User: The target is the ribonuclease P protein component from candidate phyla bacteria: MLQKRYRLPPRLFNYIYDKGKKFRNEYGMLIATSYSSDITPKFGFVVSKKIGDAPDRHRMTRLLRVIVHESIEEFDLKDNGYIYEYIAFRFCDDYHELKKSFQKLLKKSIEYEKSNTLDN
The starting antibody Fv, numbered sequentially along each chain, is: VH: QVQLQQPGAELVKPGASVKMSCKASGYISTASFGTWVKQRPGQGLEWIGDIITNVGYTNYNEKFKSKATLTVDTSSSTAYMQLRSLTSEDSAVYYCARTPLNPTDDDTNLEYWGQGTSVTVSS VL: DIVLTQSPVSLAVSLGQRATISCRASESSYDDDDDWFYWYQQKPGQAPKLLIYRVSNLQSGIPARFSGSGSRTDFTLTIHPVEADDVATYYCQQEKGSSVTFGGGTKLEIK

Predicted starting complex, target first:
Amino acid sequence: MLQKRYRLPPRLFNYIYDKGKKFRNEYGMLIATSYSSDITPKFGFVVSKKIGDAPDRHRMTRLLRVIVHESIEEFDLKDNGYIYEYIAFRFCDDYHELKKSFQKLLKKSIEYEKSNTLDN
Amino acid sequence: QVQLQQPGAELVKPGASVKMSCKASGYISTASFGTWVKQRPGQGLEWIGDIITNVGYTNYNEKFKSKATLTVDTSSSTAYMQLRSLTSEDSAVYYCARTPLNPTDDDTNLEYWGQGTSVTVSS
Amino acid sequence: DIVLTQSPVSLAVSLGQRATISCRASESSYDDDDDWFYWYQQKPGQAPKLLIYRVSNLQSGIPARFSGSGSRTDFTLTIHPVEADDVATYYCQQEKGSSVTFGGGTKLEIK
Repeated sequence: MLQKRYRLPPRLFNYIYDKGKKFRNEYGMLIATSYSSDITPKFGFVVSKKIGDAPDRHRMTRLLRVIVHESIEEFDLKDNGYIYEYIAFRFCDDYHELKKSFQKLLKKSIEYEKSNTLDN
Repeated sequence: QVQLQQPGAELVKPGASVKMSCKASGYISTASFGTWVKQRPGQGLEWIGDIITNVGYTNYNEKFKSKATLTVDTSSSTAYMQLRSLTSEDSAVYYCARTPLNPTDDDTNLEYWGQGTSVTVSS
Repeated sequence: DIVLTQSPVSLAVSLGQRATISCRASESSYDDDDDWFYWYQQKPGQAPKLLIYRVSNLQSGIPARFSGSGSRTDFTLTIHPVEADDVATYYCQQEKGSSVTFGGGTKLEIK
């Protein structure tokens, strides 16, 4: 579902965590940072063993990939120059609930991006 | 046709420092990873660390945190590694490599390699 | 610490035969539907060269007689048929988190 060109390389996870702006709610945390206009935006997911067993973690990660795929279109993110890391705090396999929660954080990050572009 | 240019050899004294370069020619995304690898004579490959070339963010192998410093000059497409407090154990060939970030889904990792800098530490 | 254990340390194979090189990782790199596992060839006096990326994908310009397989912690590089140009040392490599780890290498010779 989510094309591999939008996949965050493993070596960027620490960079985003260290340097990115964090947006959180009870379900998880989205971390975003401006990176490069030369590449497509990248999204990575951290669904640790704390969240559930392997089948549950895989199911949740697949839902997140579907949600990101839809969000790239819905919010016109194809060329924004940003990279993202999502860290799950709890298990959720309800598509609607997970999408609503994720997109709340994404909207906050987009608002932050616009505010900082105007200030700079 | 990316090529990574490294100096061929460095002869240095124990206790000194050496700084070696790795200059990219041809097109590579500014958002690539620069990686440094050590190889002693007759031995395998050891990862030293990497640097994200457009932002200068570094990751080090814990073994090399006190030995190596990685930097980048984005205006010249040149990555640098400095080795300090040199001993005979530091005599090795040091390779640079680059991981491009392409819009394609290849994820090729260490795709481009320099030919290596041979560092010899002798009194 | 992650350890990659290659076997054998060296092997000798007749021209035209199959060479099989194994690599076992102490931890899986599986993430996002991929294993982040790679194979490199190093000929004497030369820099390493990428052969196989993400387990089984053949790098551009590498002959089809090279193939990779495996998953999670157990991986294999296969060369069939072996040619004289394949005399080299072969390294596996894994990327997990921010760390890169190489195997100890496997030297291939023609017998």

Model: All structures and binding outcomes here are computer predictions, not measurements.

User: What do heavy T35W and L110F do?

Model: The pair is predicted to boost binding and becomes the reference. Heavy Thr35 hydrogen-bonds to target Arg11, which tryptophan only grazes, and heavy Phe110 has no lasting contact. Elsewhere some contacts disappear, but heavy Asn59 gains a bond to target Arg11's backbone and heavy Asp105 a salt bridge to target Arg5, so the benefit may be indirect.

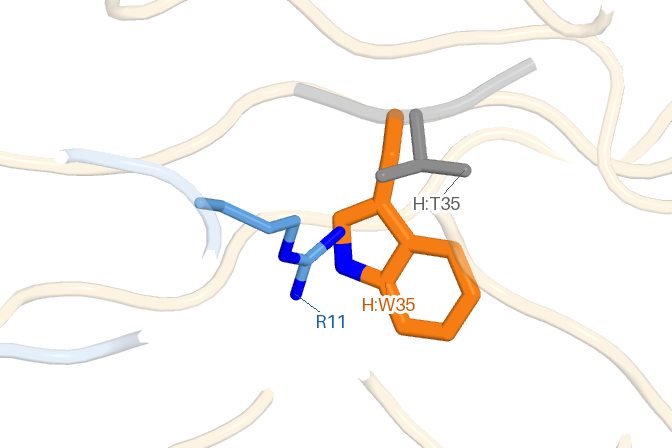
Heavy T35W beside target Arg11, with the old side chain gray, the new orange and the target blue. These views use one predicted model apiece and draw its polar contacts as dashes; the description keeps to bonds found in a majority of the models.

User: And light D32E?

Model: This replacement is predicted to boost binding and is kept. Light Asp32 forms a salt bridge with target Arg65, whereas the longer glutamate has no stable partner. The contacts do not explain the gain.

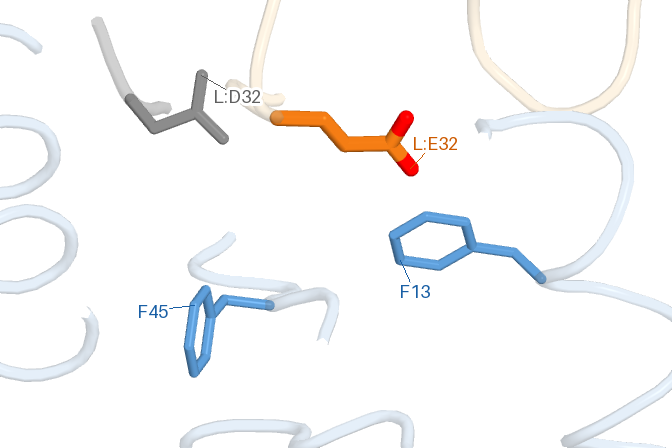
Light D32E near target Phe13 and Phe45, with the old binder overlaid on the new pose.

User: How does heavy Y57Q fare?

Model: It is predicted to diminish binding sharply, so the reference stands. The tyrosine lies against target Asn14, Tyr15, Asp18 and Lys19. Glutamine preserves the hydrogen bond to Asp18 but packs only against Tyr15, suggesting that the ring's broad coverage of this helix matters.

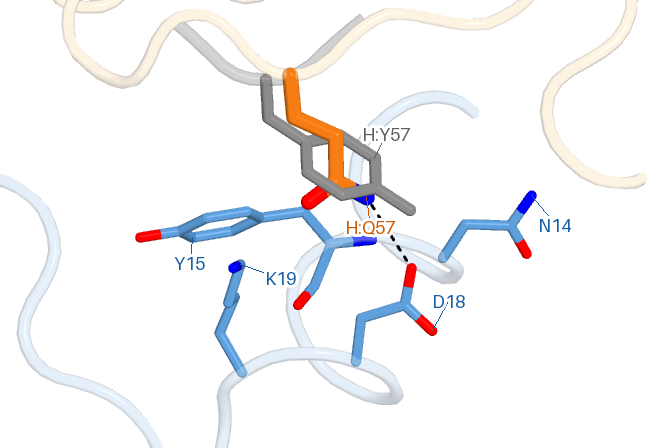
Heavy Y57Q with target Asn14, Tyr15, Asp18 and Lys19.

User: What about heavy N54D?

Model: Predicted binding is about the same, and the replacement is dropped. Aspartate still packs against and hydrogen-bonds to target Tyr35, but loses asparagine's bond to that residue's backbone, which seems dispensable here.

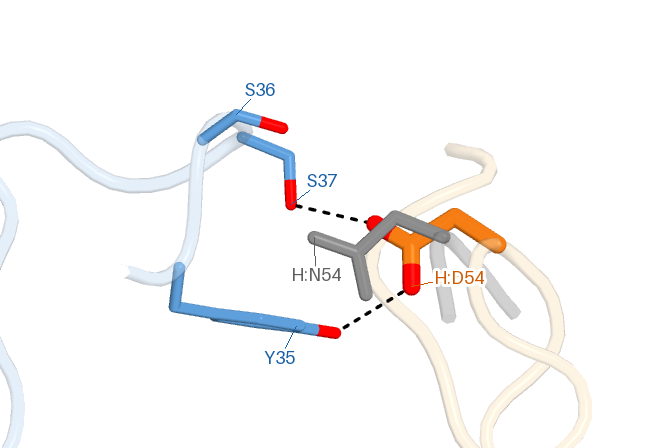
Heavy N54D with target Tyr35, Ser36 and Ser37.

User: What happens with light S98Q?

Model: This step is predicted to diminish binding and is discarded. Both side chains hydrogen-bond to target Asn14, but only serine also bonds to target Pro10's backbone. Glutamine may suffer from giving that up without finding a new partner.

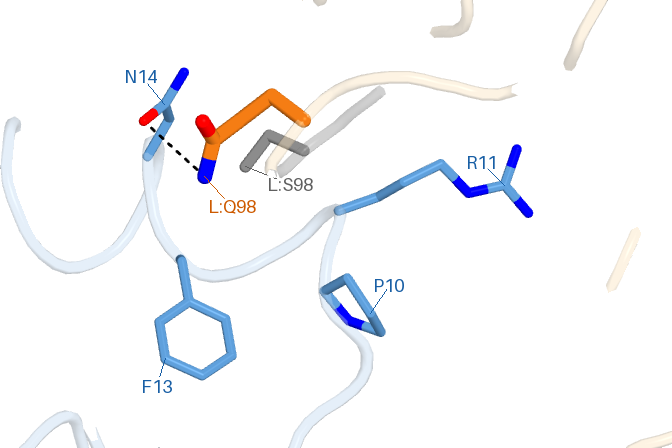
Light S98Q with target Pro10, Arg11, Phe13 and Asn14.

User: And heavy N59S and T104A with light D33N?

Model: Together they are predicted to diminish binding, so none is kept. The shorter heavy Ser59 loses the bond to target Arg11's backbone, and heavy Ala104 loses a faint contact with target Arg5. Light Asn33 still brushes target Arg7 and Arg65, but without a complementary charge. No single cause is isolated.

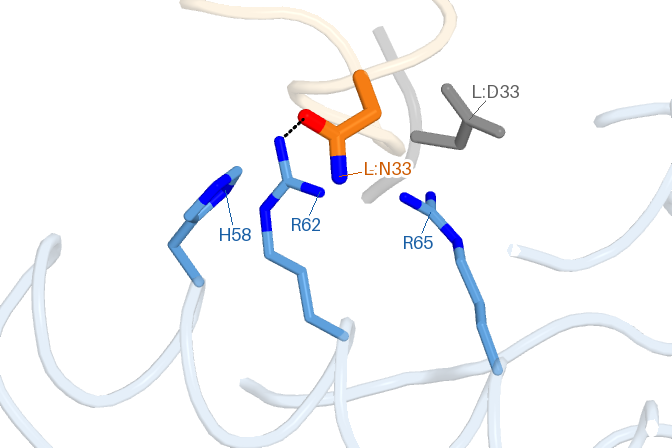
Light D33N near target His58, Arg62 and Arg65, with the old binder overlaid on the new pose.

User: What do heavy N102D and P103V give?

Model: They leave predicted binding essentially unchanged, and the reference stays. Heavy Asp102 turns a glancing contact with target Lys42 into a salt bridge, bonds to target Thr40's backbone and packs against target Ile39. Heavy Val103 loses proline's contact with Ile39, so gains and losses may cancel.

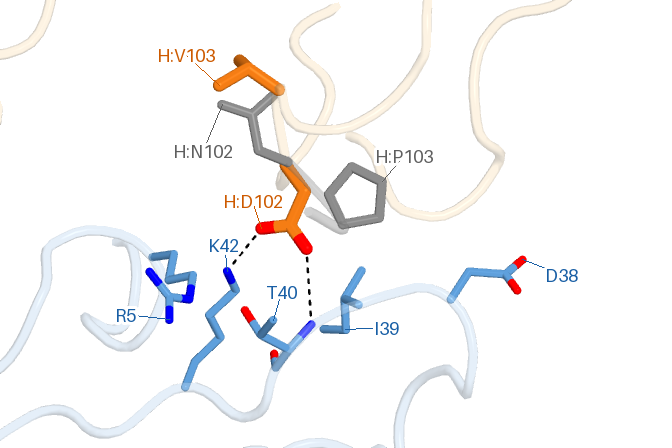
Heavy N102D and P103V with target Ile39, Thr40 and Lys42.

User: And heavy N102Y?

Model: Tyrosine is predicted to diminish binding greatly and is rejected. Where asparagine merely skims target Lys42, the ring meets target Pro9, Tyr35, Ile39 and Lys42. However, heavy Phe33 and Leu101 both lose target Pro9, so the added bulk may displace useful neighbours.

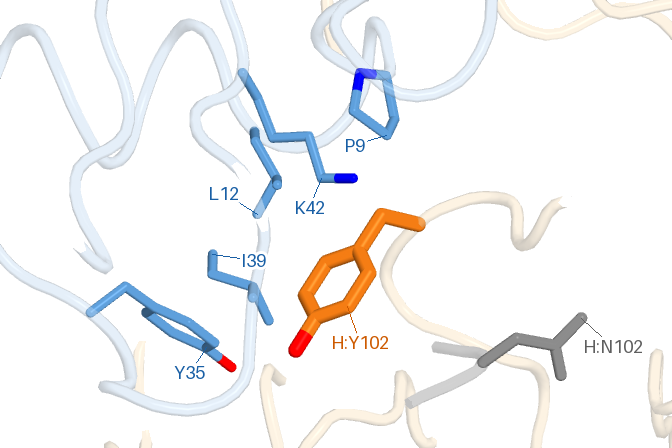
Heavy N102Y among target Pro9, Tyr35, Ile39 and Lys42, with the old binder overlaid on the new pose.

User: How about heavy F33D with D50F?

Model: This swap is predicted to diminish binding steeply, leaving the reference in place. Heavy Phe33 covers target Pro9, Arg11 and Leu12, while heavy Asp50 pairs with Arg11. Afterwards, both positions contact only that arginine. A salt bridge survives, so the lost nonpolar packing is a plausible cause.

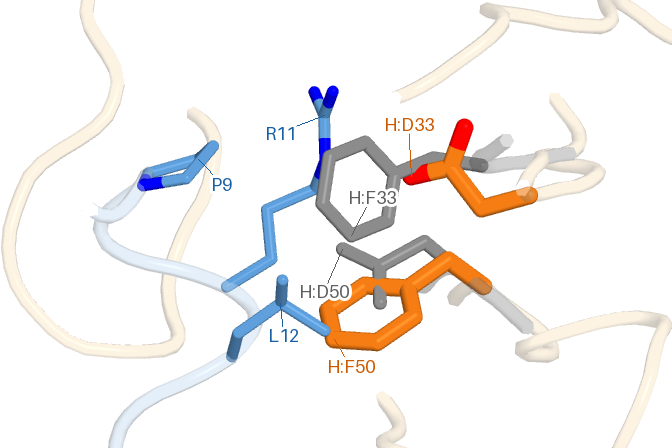
Heavy F33D and D50F with target Pro9, Arg11 and Leu12.

User: What about heavy L101V with light E95L and S98T?

Model: The combination is predicted to diminish binding severely and is dropped. Heavy Leu101 spans target Pro9, Tyr35 and Ile39, but the smaller valine reaches only Tyr35. Light Leu95 cannot keep glutamate's salt bridge to target Arg11, and light Thr98 loses serine's bonds to target Pro10 and Asn14. The binder also shifts, further obscuring each replacement's share.

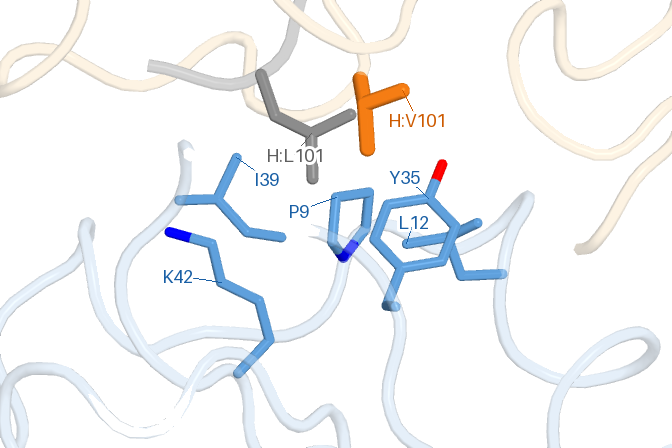
Heavy L101V with target Pro9, Leu12, Tyr35 and Ile39.

User: And heavy I52L and P103K with light S98R?

Model: This step is predicted to boost binding, and all three join the reference. Light Arg98 gives up serine's bond to target Pro10 but keeps one to Asn14, lies against target Phe13 and forms a salt bridge with target Glu85. Heavy Leu52 retains target Leu12 and Tyr15 while releasing Tyr35, and heavy Lys103 contacts target Asp38 in place of Ile39. Positive charges near target acids may help, though no replacement is tested alone.

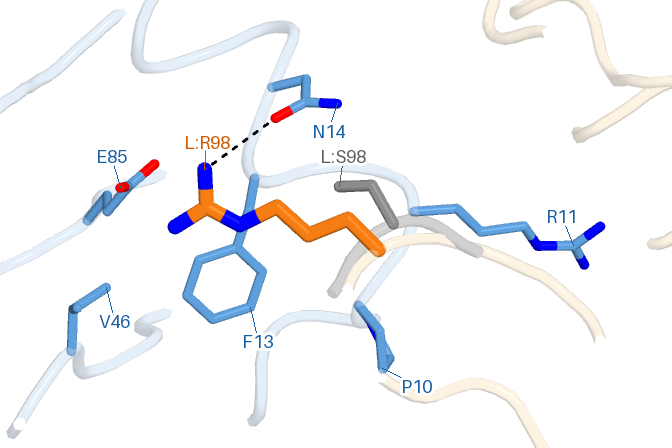
Light S98R with target Pro10, Phe13, Asn14 and Glu85.

User: What do heavy S29A and light N57R do?

Model: Predicted binding holds roughly level, and neither is adopted. Heavy Ala29 loses only a marginal contact with target Asp38. Light Arg57 packs against target Lys4, which asparagine hardly reaches, but repulsion between like charges may offset that.

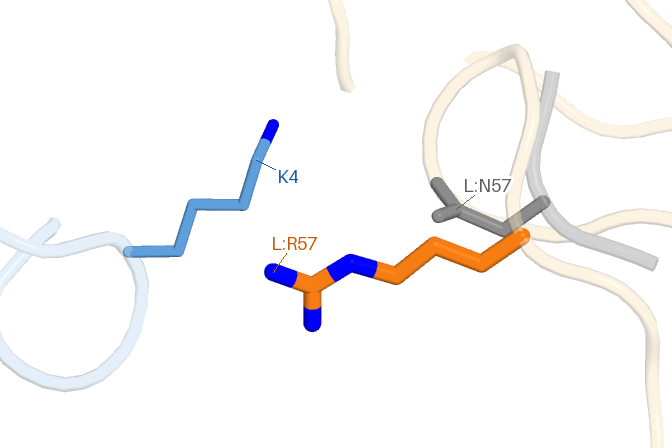
Light N57R beside target Lys4.

User: How do heavy N54D and N102T fare?

Model: They are predicted to diminish binding and are set aside. Heavy Asp54 again loses the bond to target Tyr35's backbone, and heavy position 102 loses its backbone bond to target Lys42. Since N54D is neutral on an earlier reference, suspicion falls on threonine or the pairing.

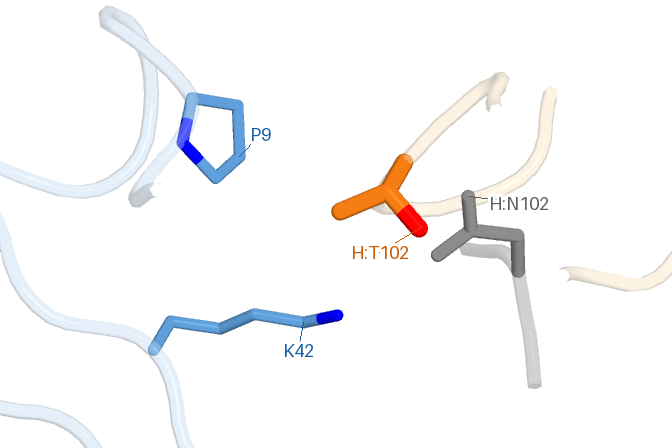
Heavy N102T near target Pro9 and Lys42, with the old binder overlaid on the new pose.

User: And heavy N54M with D105F?

Model: These replacements are predicted to diminish binding sharply, so the reference holds. Heavy Met54 touches target Tyr35 without asparagine's hydrogen bonds. Heavy Phe105 loses aspartate's bonds to the backbone of target Lys4 and Arg5, plus its salt bridge to Arg5. The binder shifts, and either loss of polar anchoring could contribute.

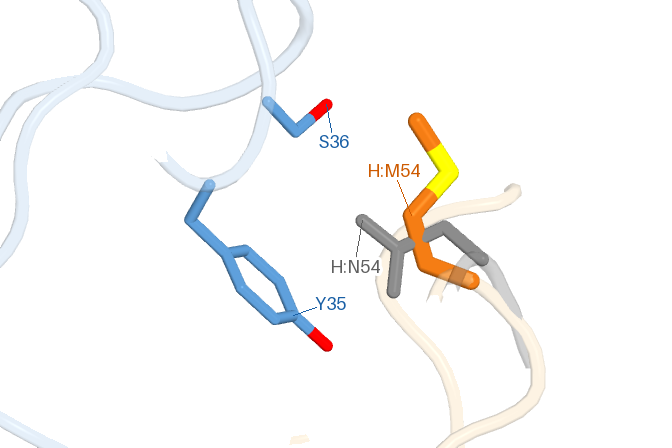
Heavy N54M with target Tyr35 and Ser36.

User: What about heavy N54Q with light D33Y?

Model: The pair is predicted to diminish binding greatly and is not kept. Heavy Gln54 loses the hydrogen bonds to target Tyr35 and scarcely meets it. Light Tyr33 rests against target Arg7 and Arg65 but forfeits aspartate's salt bridges to both. Extra length at the first position or lost charge at the second could be responsible.

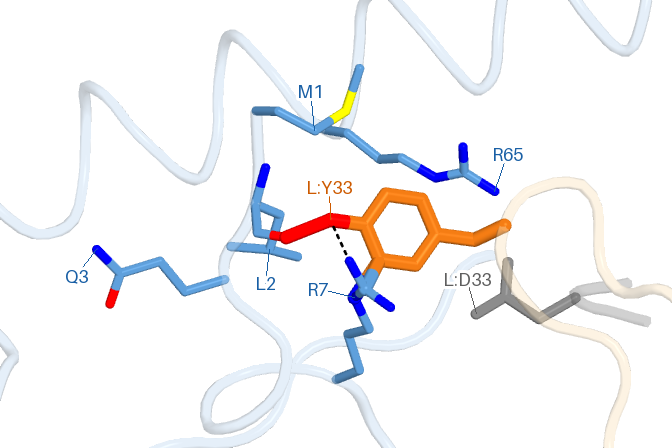
Light D33Y with target Gln3, Arg7 and Arg65.

User: Which design comes out best?

Model: It combines heavy T35W, I52L, P103K and L110F with light D32E and S98R, which together are predicted to boost binding greatly over the start: VH: QVQLQQPGAELVKPGASVKMSCKASGYISTASFGWWVKQRPGQGLEWIGDILTNVGYTNYNEKFKSKATLTVDTSSSTAYMQLRSLTSEDSAVYYCARTPLNKTDDDTNFEYWGQGTSVTVSS VL: DIVLTQSPVSLAVSLGQRATISCRASESSYDEDDDWFYWYQQKPGQAPKLLIYRVSNLQSGIPARFSGSGSRTDFTLTIHPVEADDVATYYCQQEKGRSVTFGGGTKLEIK

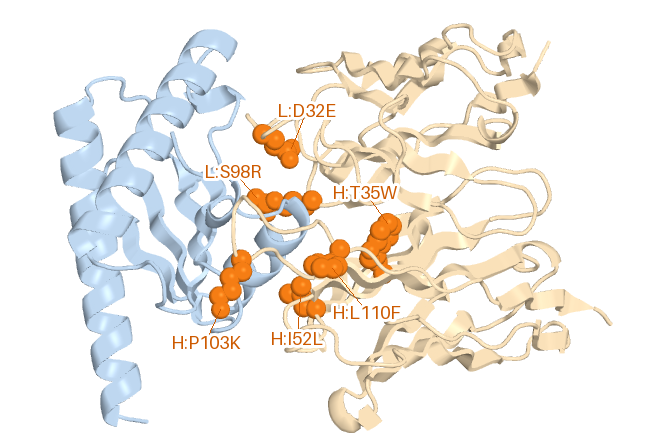
The final complex, with the target pale blue, the binder pale orange and replaced side chains as orange spheres.

User: What does this target want from a binder?

Model: The predictions favor acids facing its arginines: heavy Asp50 and light Glu95 at target Arg11, heavy Asp105 at target Arg5, and light Asp33 at target Arg7 and Arg65. They also favor nonpolar packing from heavy Phe33 and Leu101 around target Pro9 and Leu12, the aromatic heavy Tyr57 along the target helix from Asn14 to Lys19, and a short hydrogen-bonding side chain at heavy 54 for target Tyr35. Basic residues at light 98 and heavy 103 appear to suit target Glu85 and Asp38. Much of this rests on grouped replacements.

The clearest things to avoid are glutamine at heavy 57 or light 98 and a bulky ring at heavy 102. Every step that trades one of those arginine-facing acids for a hydrophobic or aromatic side chain is also predicted to diminish binding greatly.